# An antibody Fv against a DUF2293 protein

Our target was a DUF2293 domain-containing protein from Hyphomicrobiales. Its site was a stretch of helices and loops where acidic side chains surrounded an aromatic patch.

Target sequence: MTTKRQQAIAKALTSTIPRVPYFDAEAIRGAAGSRRMRDLPPATALWLAAVAYIRHAHTDYDTLLDDGYGRDAARFFVVDAINDVLDRWGATRRLEPDATDEGDDLASGRIDDDQE

Starting Fv: VH: EVQLLESGGGLVQPGGSLRLSCAASGFTISSNFMSWVRQAPGKGLEWVSSILRRRGRTYYADSVKGRFTISRDNSKNTLYLQMNSLRAEDTAVYYCARLFIDDSGENAALDVWGQGTTVTVSS VL: QAVLTQPASLSASPGASASLTCTLRSGINVGYRFIYWYQQKPGSPPQYLLRYYSDSFKQQGSGVPSRFSGSKDASANAGILLISGLQSEDEADYYCMIAQQFDAVFGGGTKLTVL

In silico complex, binder last:
């Protein structure tokens, strides 16, 4: 049994990234359904989770940060790689070069949803 | 003035090795992403290898992976390409190039190229 | 299947314009890529000209005349280098490139002849 919100996220995933591989889809659904994203509309949570997941799992973003590039430069440089993955997954949306990394902040635990 | 100067090219037999050098002046190699790009006679440009600035993570084209090693010596301000197990298809002019990146990443390009050094792999 | 396809040659008259195309293979959408352009004269290394994503995200190389500009043709899935007011010194090979971070893929190049 899944919650109404979990069903909405799953539907948003299928409509937004219909060819996402199974294991990537599991990670993205989990992140989008996290407590940190509970106040976001389901489709918005799905999109931010997908972008953050791709950035960390399918690009050299973290390697660039470890090598001393600032977040703005690293984010700008990996936008093409993120859009390559989105192309392969049949995505209905793409990133612009100046897109924020708000989803990264939510995924990293900067907004703790265990306590208020 | 910002300049790059390659050296170490030459004639080598298949299976042999060469080490290319690229001396930089006017900027610090360790503060920049650096690349090797090659051009076979009468052919287009082919990216070969890159090294990041701080930790020096390296990247290689599939055609050279396992045979070529990019490195640098920061005290000499010099980039290297160690080429092992050379093949006839590695025959090319080898350029080193700098990737300039500003803090925003919006101004980024391989903006400085050396004059190249020629490698000929022939029996 | 080549990732980037450029015509091997193009001719144009002094004072005219040349439109050089760089077509991405199926599966790579030109609309979501920076397209980089380089000029190479015989016996010389390549020289960076410009990059183009959109009119909002573009950058001209240092010292590159404004008569060099980038654009895209979405219907052809192609980047375009436009050279207006052609001069004899514009006769060169022109390469396009796309990057994923620091991995780079070049097109085969177009030899521009200025008659």
């Amino acid at each position: 049994m899944t919650t109404k919100r979990q069903q909405a996220i799953a539907k948003a995933l299928t409509s937004t990234i219909p060819r996402v591989p199974y294991f990537d889809a599991e990670a993205i659904r989990g992140a989008a359904g996290s407590r940190r994203m509970r106040d976001l509309p389901p489709a918005t949570a799905l999109w931010l989770a997908a972008v953050a997941y791709i950035r960390h799992a399918h690009t050299d973003y973290d390697t660039l940060l470890d090598d001393g590039y600032g977040r703005d430069a690293a984010r700008f440089f990996v936008v093409d790689a993120i859009n390559d993955v989105l192309d392969r997954w049949g995505a209905t949306r793409r990133l612009e070069p100046d897109a924020t990394d708000e989803g990264d902040d939510l995924a990293s635990g900067r907004i703790d949803d265990d306590q208020e | 003035e910002v300049q790059l100067l390659e050296s170490g090219g030459g004639l080598v037999q298949p299976g042999g090795s060469l080490r290319l050098s690229c001396a930089a002046s006017g900027f610090t190699i360790s503060s920049n992403f650096m690349s090797w790009v090659r051009q076979a006679p009468g052919k287009g440009l082919e990216w070969v290898s890159s090294i990041l600035r701080r930790r020096g993570r390296t990247y290689y084209a599939d055609s050279v992976k396992g045979r070529f090693t990019i490195s640098r010596d920061n005290s000499k301000n010099t980039l290297y390409l160690q080429m092992n197990s050379l093949r006839a298809e590695d025959t090319a002019v080898y350029y080193c190039a700098r990737l300039f990146i500003d803090d925003s990443g919006e101004n980024a390009a391989l903006d400085v190229w050396g004059q190249g050094t020629t490698v000929t792999v022939s029996s | 299947q080549a990732v980037l396809t450029q015509p091997a040659s193009l001719s144009a008259s002094p004072g005219a314009s040349a439109s050089l195309t760089c077509t991405l293979r199926s599966g790579i959408n030109v609309g979501y890529r920076f397209i980089y352009w380089y000029q190479q004269k015989p016996g010389s290394p390549p020289q960076y000209l410009l990059r183009y994503y959109s009119d909002s995200f573009k950058q001209q190389g240092s010292g590159v005349p404004s008569r060099f500009s980038g654009s895209k043709d979405a219907s052809a899935n192609a980047g375009i280098l436009l050279i207006s007011g052609l001069q004899s010194e514009d006769e060169a090979d022109y390469y396009c490139m796309i990057a994923q971070q620091f991995d780079a893929v070049f097109g085969g190049g177009t030899k521009l002849t200025v008659l």

Everything said here about binding was inferred from computed structures; nothing was measured. Numbering runs sequentially along each chain. I'll call antibody residues heavy or light; the rest belong to the target.

## The acidic edges

The first variant combined heavy R53L and light R33Q. Heavy R53 had hydrogen-bonded to D67 and G68 and rested on Y69; light R33 had touched D80 and formed salt bridges with D84 and D87. The predicted verdict was strongly detrimental. No reliable pose emerged, perhaps because this acidic site needed those positive charges.

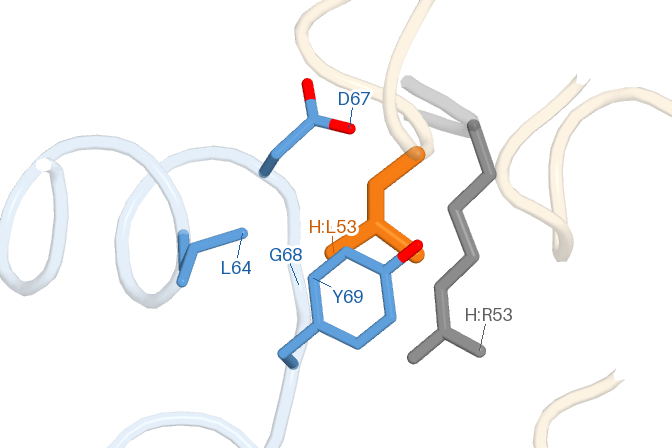
Heavy R53L overlaid on the earlier pose near target D67, G68 and Y69, with the old side chain gray, the new orange and target residues blue. The close-ups each come from a single predicted structure, whose polar contacts are dashed; only those that persist from model to model count as bonds in the text.

Next came light G31S and light F34W. The glycine had no stable contact; the phenylalanine lay against F76 and P97, its backbone bonded to D80. Versus the baseline, this variant was predicted to bind better, and replaced it. Serine stayed free, tryptophan added packing on D80, and light Y53 gained a hydrogen bond to N83. The larger ring may have helped, but neither mutation was tested alone.

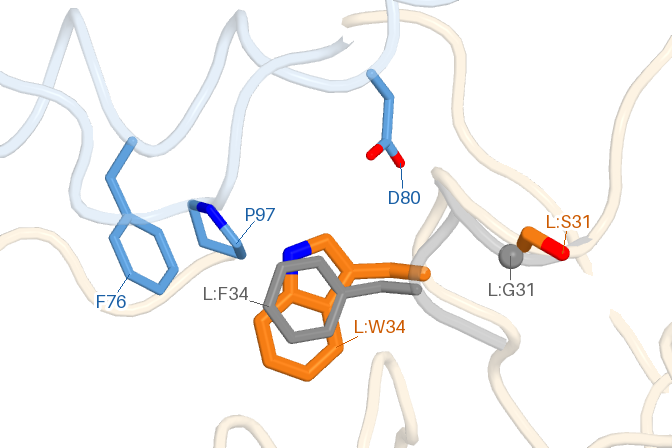
Light F34W and G31S, with target F76, D80 and P97.

Heavy A108N, at a position without steady contact, accompanied light R33N, which removed the arginine touching D80 and pairing with D84. Of the two designs, the baseline was the better predicted binder by far. The variant could not be placed confidently, possibly for want of that salt bridge.

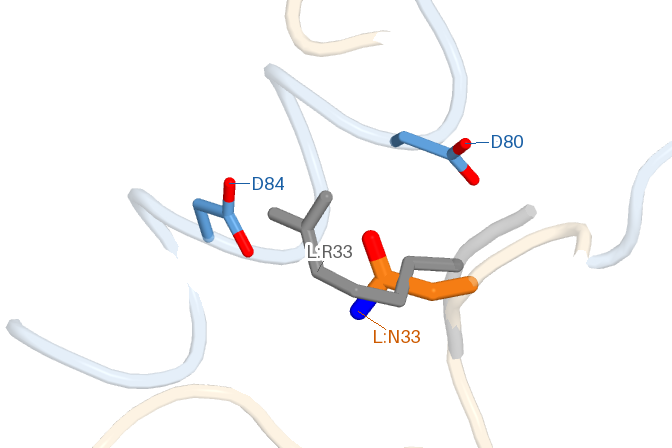
Light R33N beside target D80 and D84.

Heavy F33I replaced a ring touching L64 and Y69, while heavy R55K replaced an arginine hydrogen-bonded to D66 and D67. With both introduced, the modelled interaction strengthened, giving a new baseline. Isoleucine kept only Y69; lysine kept the backbone bond to D67 and formed a salt bridge with D66. That pairing may have contributed, though it did not persist in later baselines.

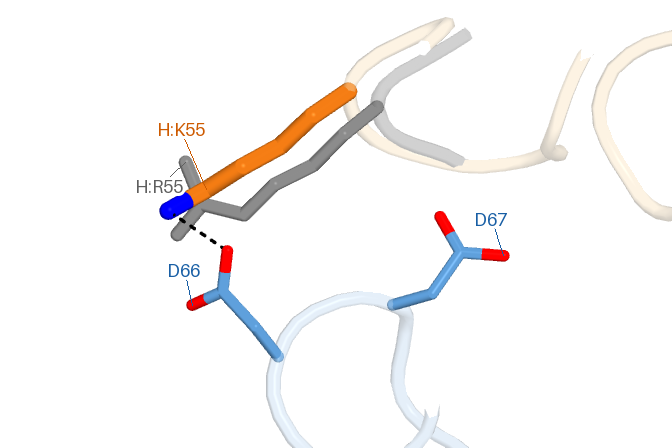
Heavy R55K beside target D66 and D67.

## Around the aromatic patch

Now consider heavy I33R with light Y53L. The isoleucine had touched Y69; the tyrosine had hydrogen-bonded to N83 and the L95 backbone and leaned on P97. The computation judged this pair highly detrimental. Without a dependable pose, I can only suspect the cost of burying a charge or losing the tyrosine's hydroxyl.

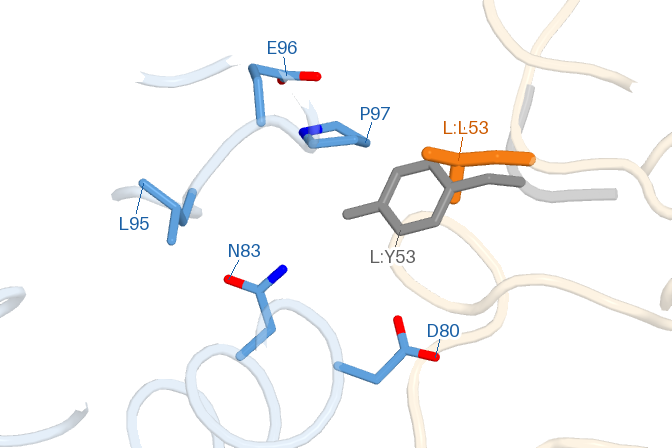
Light Y53L near target N83, L95 and P97.

Heavy D102S and heavy A108I changed an aspartate that grazed A73 and an alanine with no lasting contact. This variant was expected to bind better than the baseline, and both mutations were carried forward. Serine still only grazed A73, but isoleucine reached F76 and F77, and heavy I101 settled against A73. Covering the aromatic patch with a larger hydrophobic side chain was the likeliest explanation.

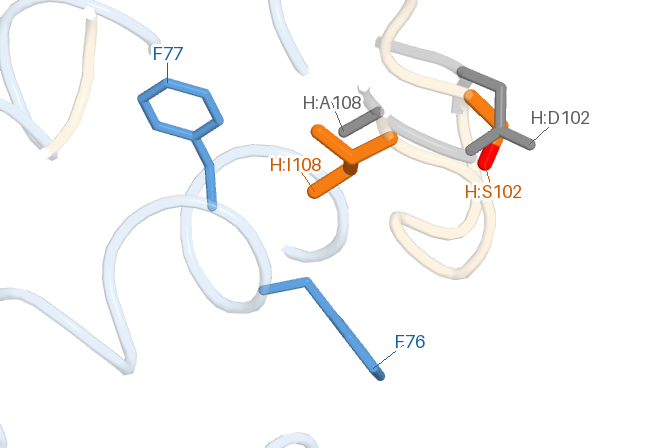
Heavy A108I and D102S, with target F76 and F77.

In the same loop came heavy D103S and heavy G105A. Both original residues had brushed D72 and A73, and the glycine also F76. Between baseline and variant, the prediction favored the baseline. Serine remained marginal, and alanine packed against A73 and F76, but heavy I101 lost A73. The added methyl may have nudged the loop out of position.

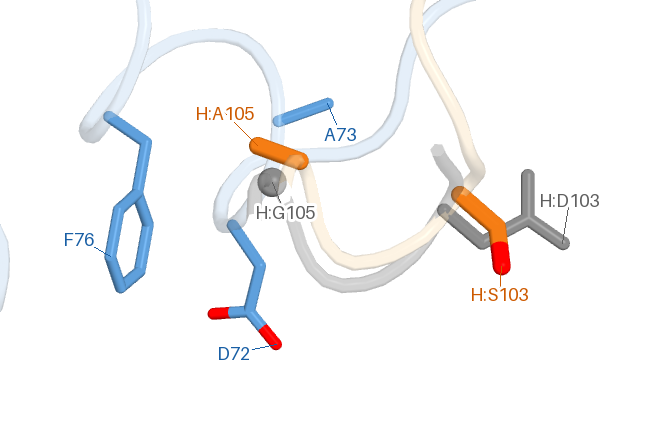
Heavy G105A and D103S near target D72, A73 and F76.

Heavy G105S changed that glycine again, alongside heavy Y59S, which removed a ring resting on D60. Once these were introduced, the computed interaction weakened sharply. Heavy S105 met F76 and heavy R54 bonded to the D66 backbone, but heavy S59 had no stable partner and light Q101 lost A81. Losing either the ring or glycine's flexibility could have mattered.

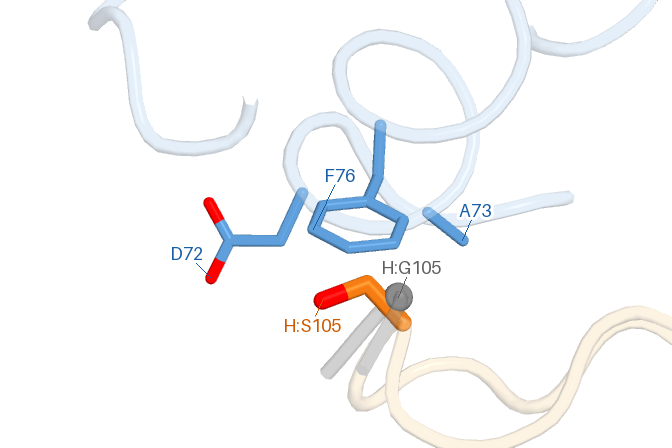
Heavy G105S near target D72, A73 and F76.

Heavy I33F and light W34F restored starting residues, replacing the isoleucine on Y69 and the tryptophan on D80 and P97. The predicted effect was inconsequential, so the baseline stayed. Heavy F33 skimmed Y69 and F77; light F34 touched F76 and P97 and kept its backbone bond to D80. Among other shifts, heavy R57 gained a salt bridge with D66, while heavy I101 lost A73. Gains and losses may have cancelled, or the earlier improvements owed more to the accompanying mutations.

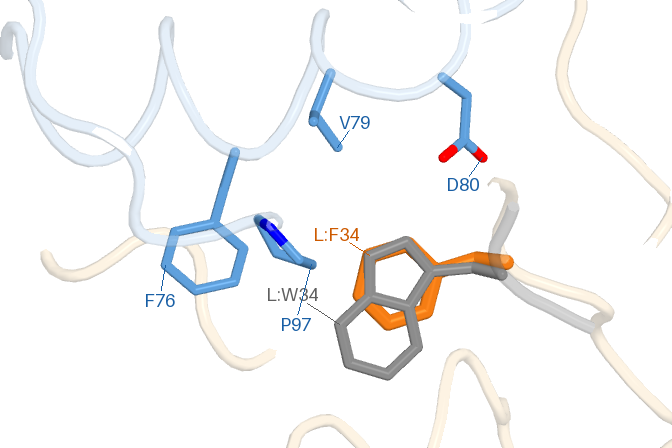
Light W34F among target F76, V79, D80 and P97.

## The flanking heavy and light loops

Heavy R54Y was paired with light Y32M. The arginine had held D67 through packing and a backbone hydrogen bond; the tyrosine had held N83 likewise and touched R94. Against the baseline, predicted binding was far worse. Methionine contacted N83, D87 and R94 without the backbone bond, heavy Y54 hardly reached D67, and heavy K55 lost its bond there. Additional light-chain contacts with R94 apparently could not compensate.

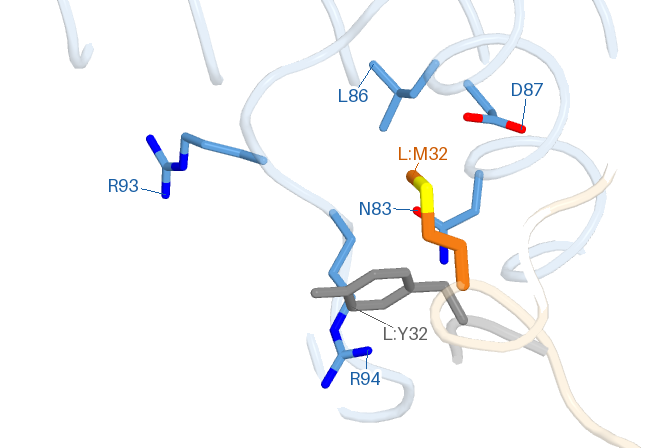
Light Y32M near target N83, D87 and R94.

Heavy R54N changed the same D67 partner, while light W34A removed the ring lying on D80 and P97. Of the two designs, the baseline was expected to bind much better. Asparagine bonded to the D67 backbone, and alanine retained only its backbone bond to D80. Heavy I101 lost A73, and light Y32 its bond to N83. Reduced packing may have loosened the wider interface.

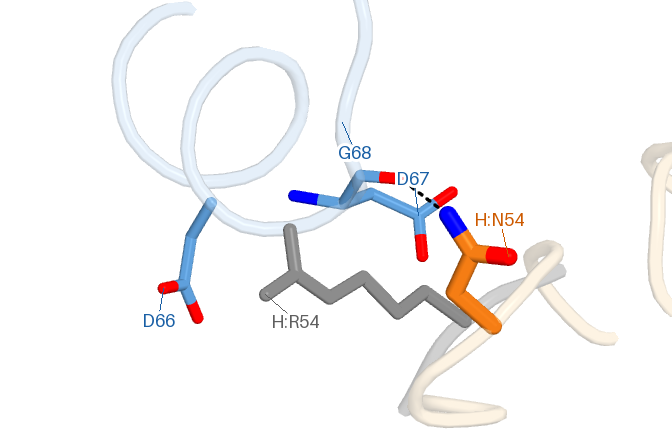
Heavy R54N beside target D66, D67 and G68.

Then came heavy K55H and light R33Y. The lysine's backbone had bonded to D67; the arginine had touched D80 and paired with D84. With these mutations, the modelled interaction weakened greatly. Histidine added contacts with D66, and tyrosine kept D80 and hydrogen-bonded to D84. A neutral hydrogen bond seemed a poor substitute for a salt bridge.

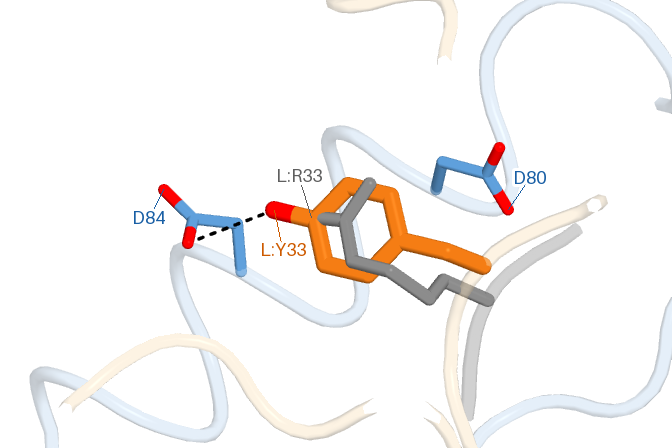
Light R33Y beside target D80 and D84.

Heavy D103W replaced an aspartate skimming D72 and A73, and light F102R a ring nestled against D60, L64 and F77. The computed verdict was severely detrimental. No trustworthy pose remained; arginine may have suited that largely hydrophobic spot poorly, or tryptophan may have crowded its loop.

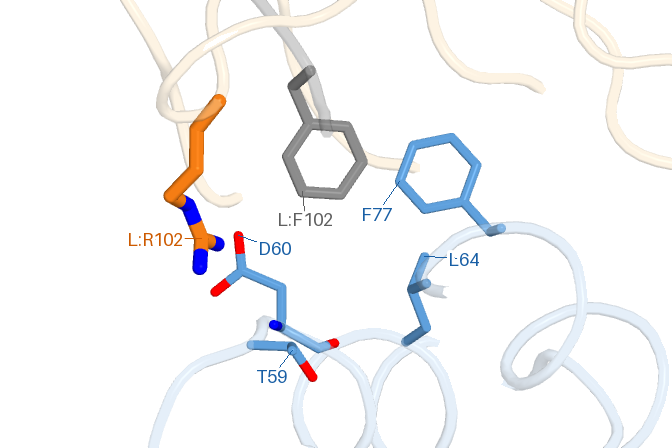
Light F102R overlaid on the earlier pose near target D60, L64 and F77.

Heavy R54H and light W34V revisited the arginine on D67 and the tryptophan on D80 and P97. Compared with the baseline, this variant was predicted to bind far worse. Its placement was uncertain, so contacts offered no explanation, though a positive charge and a broad ring had again been removed together.

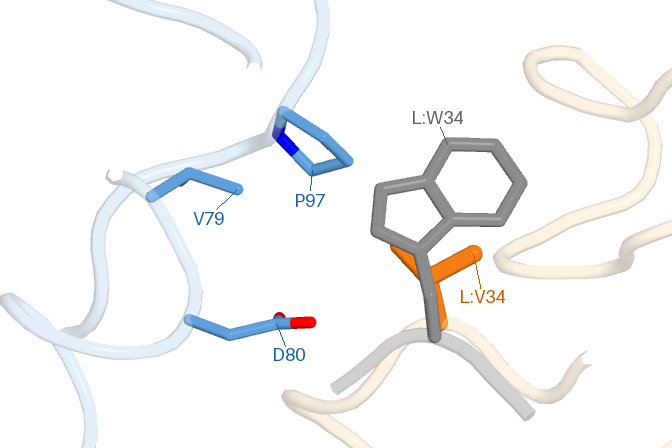
Light W34V near target V79, D80 and P97.

Light Y32Q and light R33N changed neighbors that had held N83 and R94, and D80 and D84, respectively. The better predicted binder, by a wide margin, was the baseline. Glutamine hydrogen-bonded to R94, but asparagine only grazed D80. Light W34 lost its D80 packing and light Y53 its hydrogen bonds, suggesting that these light-chain contacts depended on one another.

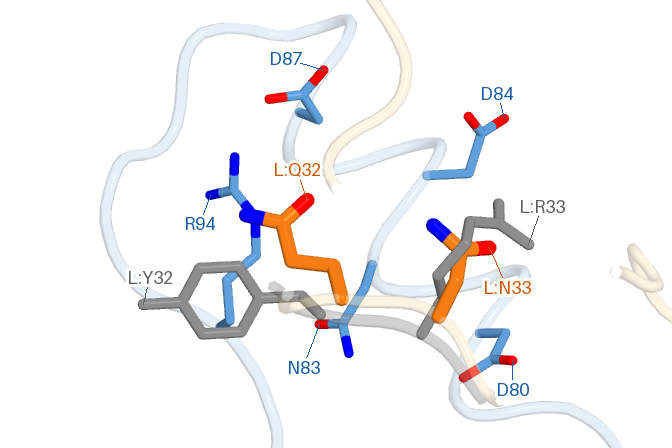
Light Y32Q and R33N, with target D80, N83, D84 and R94.

## The whole interface

The best design carried heavy F33I, R55K, D102S and A108I with light G31S and F34W. It had a confidently modelled interface and was predicted to bind far better than the starting Fv.

Final Fv: VH: EVQLLESGGGLVQPGGSLRLSCAASGFTISSNIMSWVRQAPGKGLEWVSSILRRKGRTYYADSVKGRFTISRDNSKNTLYLQMNSLRAEDTAVYYCARLFISDSGENIALDVWGQGTTVTVSS VL: QAVLTQPASLSASPGASASLTCTLRSGINVSYRWIYWYQQKPGSPPQYLLRYYSDSFKQQGSGVPSRFSGSKDASANAGILLISGLQSEDEADYYCMIAQQFDAVFGGGTKLTVL

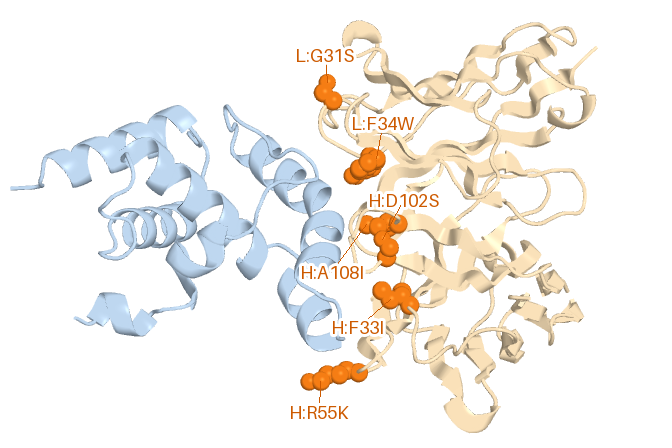
The final complex, with the target pale blue, the binder pale orange and mutated side chains as orange spheres.

So what did this target want? At the center, the predictions favored hydrophobic side chains: heavy L99, I101 and I108 and light F102, together covering L64, Y69, F76 and F77. At the acidic edges, they favored basic residues at heavy 53 to 55, with backbones bonded to D67, and light R33 paired with D84. They also favored aromatics at light 32, 34 and 53 around D80, N83 and P97, with either tryptophan or phenylalanine plausible at light 34.

Because mutations came in pairs, individual blame remained uncertain. Still, the predictions argued against neutralizing light R33 or heavy R54, putting small side chains at light 34, enlarging heavy G105, or pushing arginine into the hydrophobic center.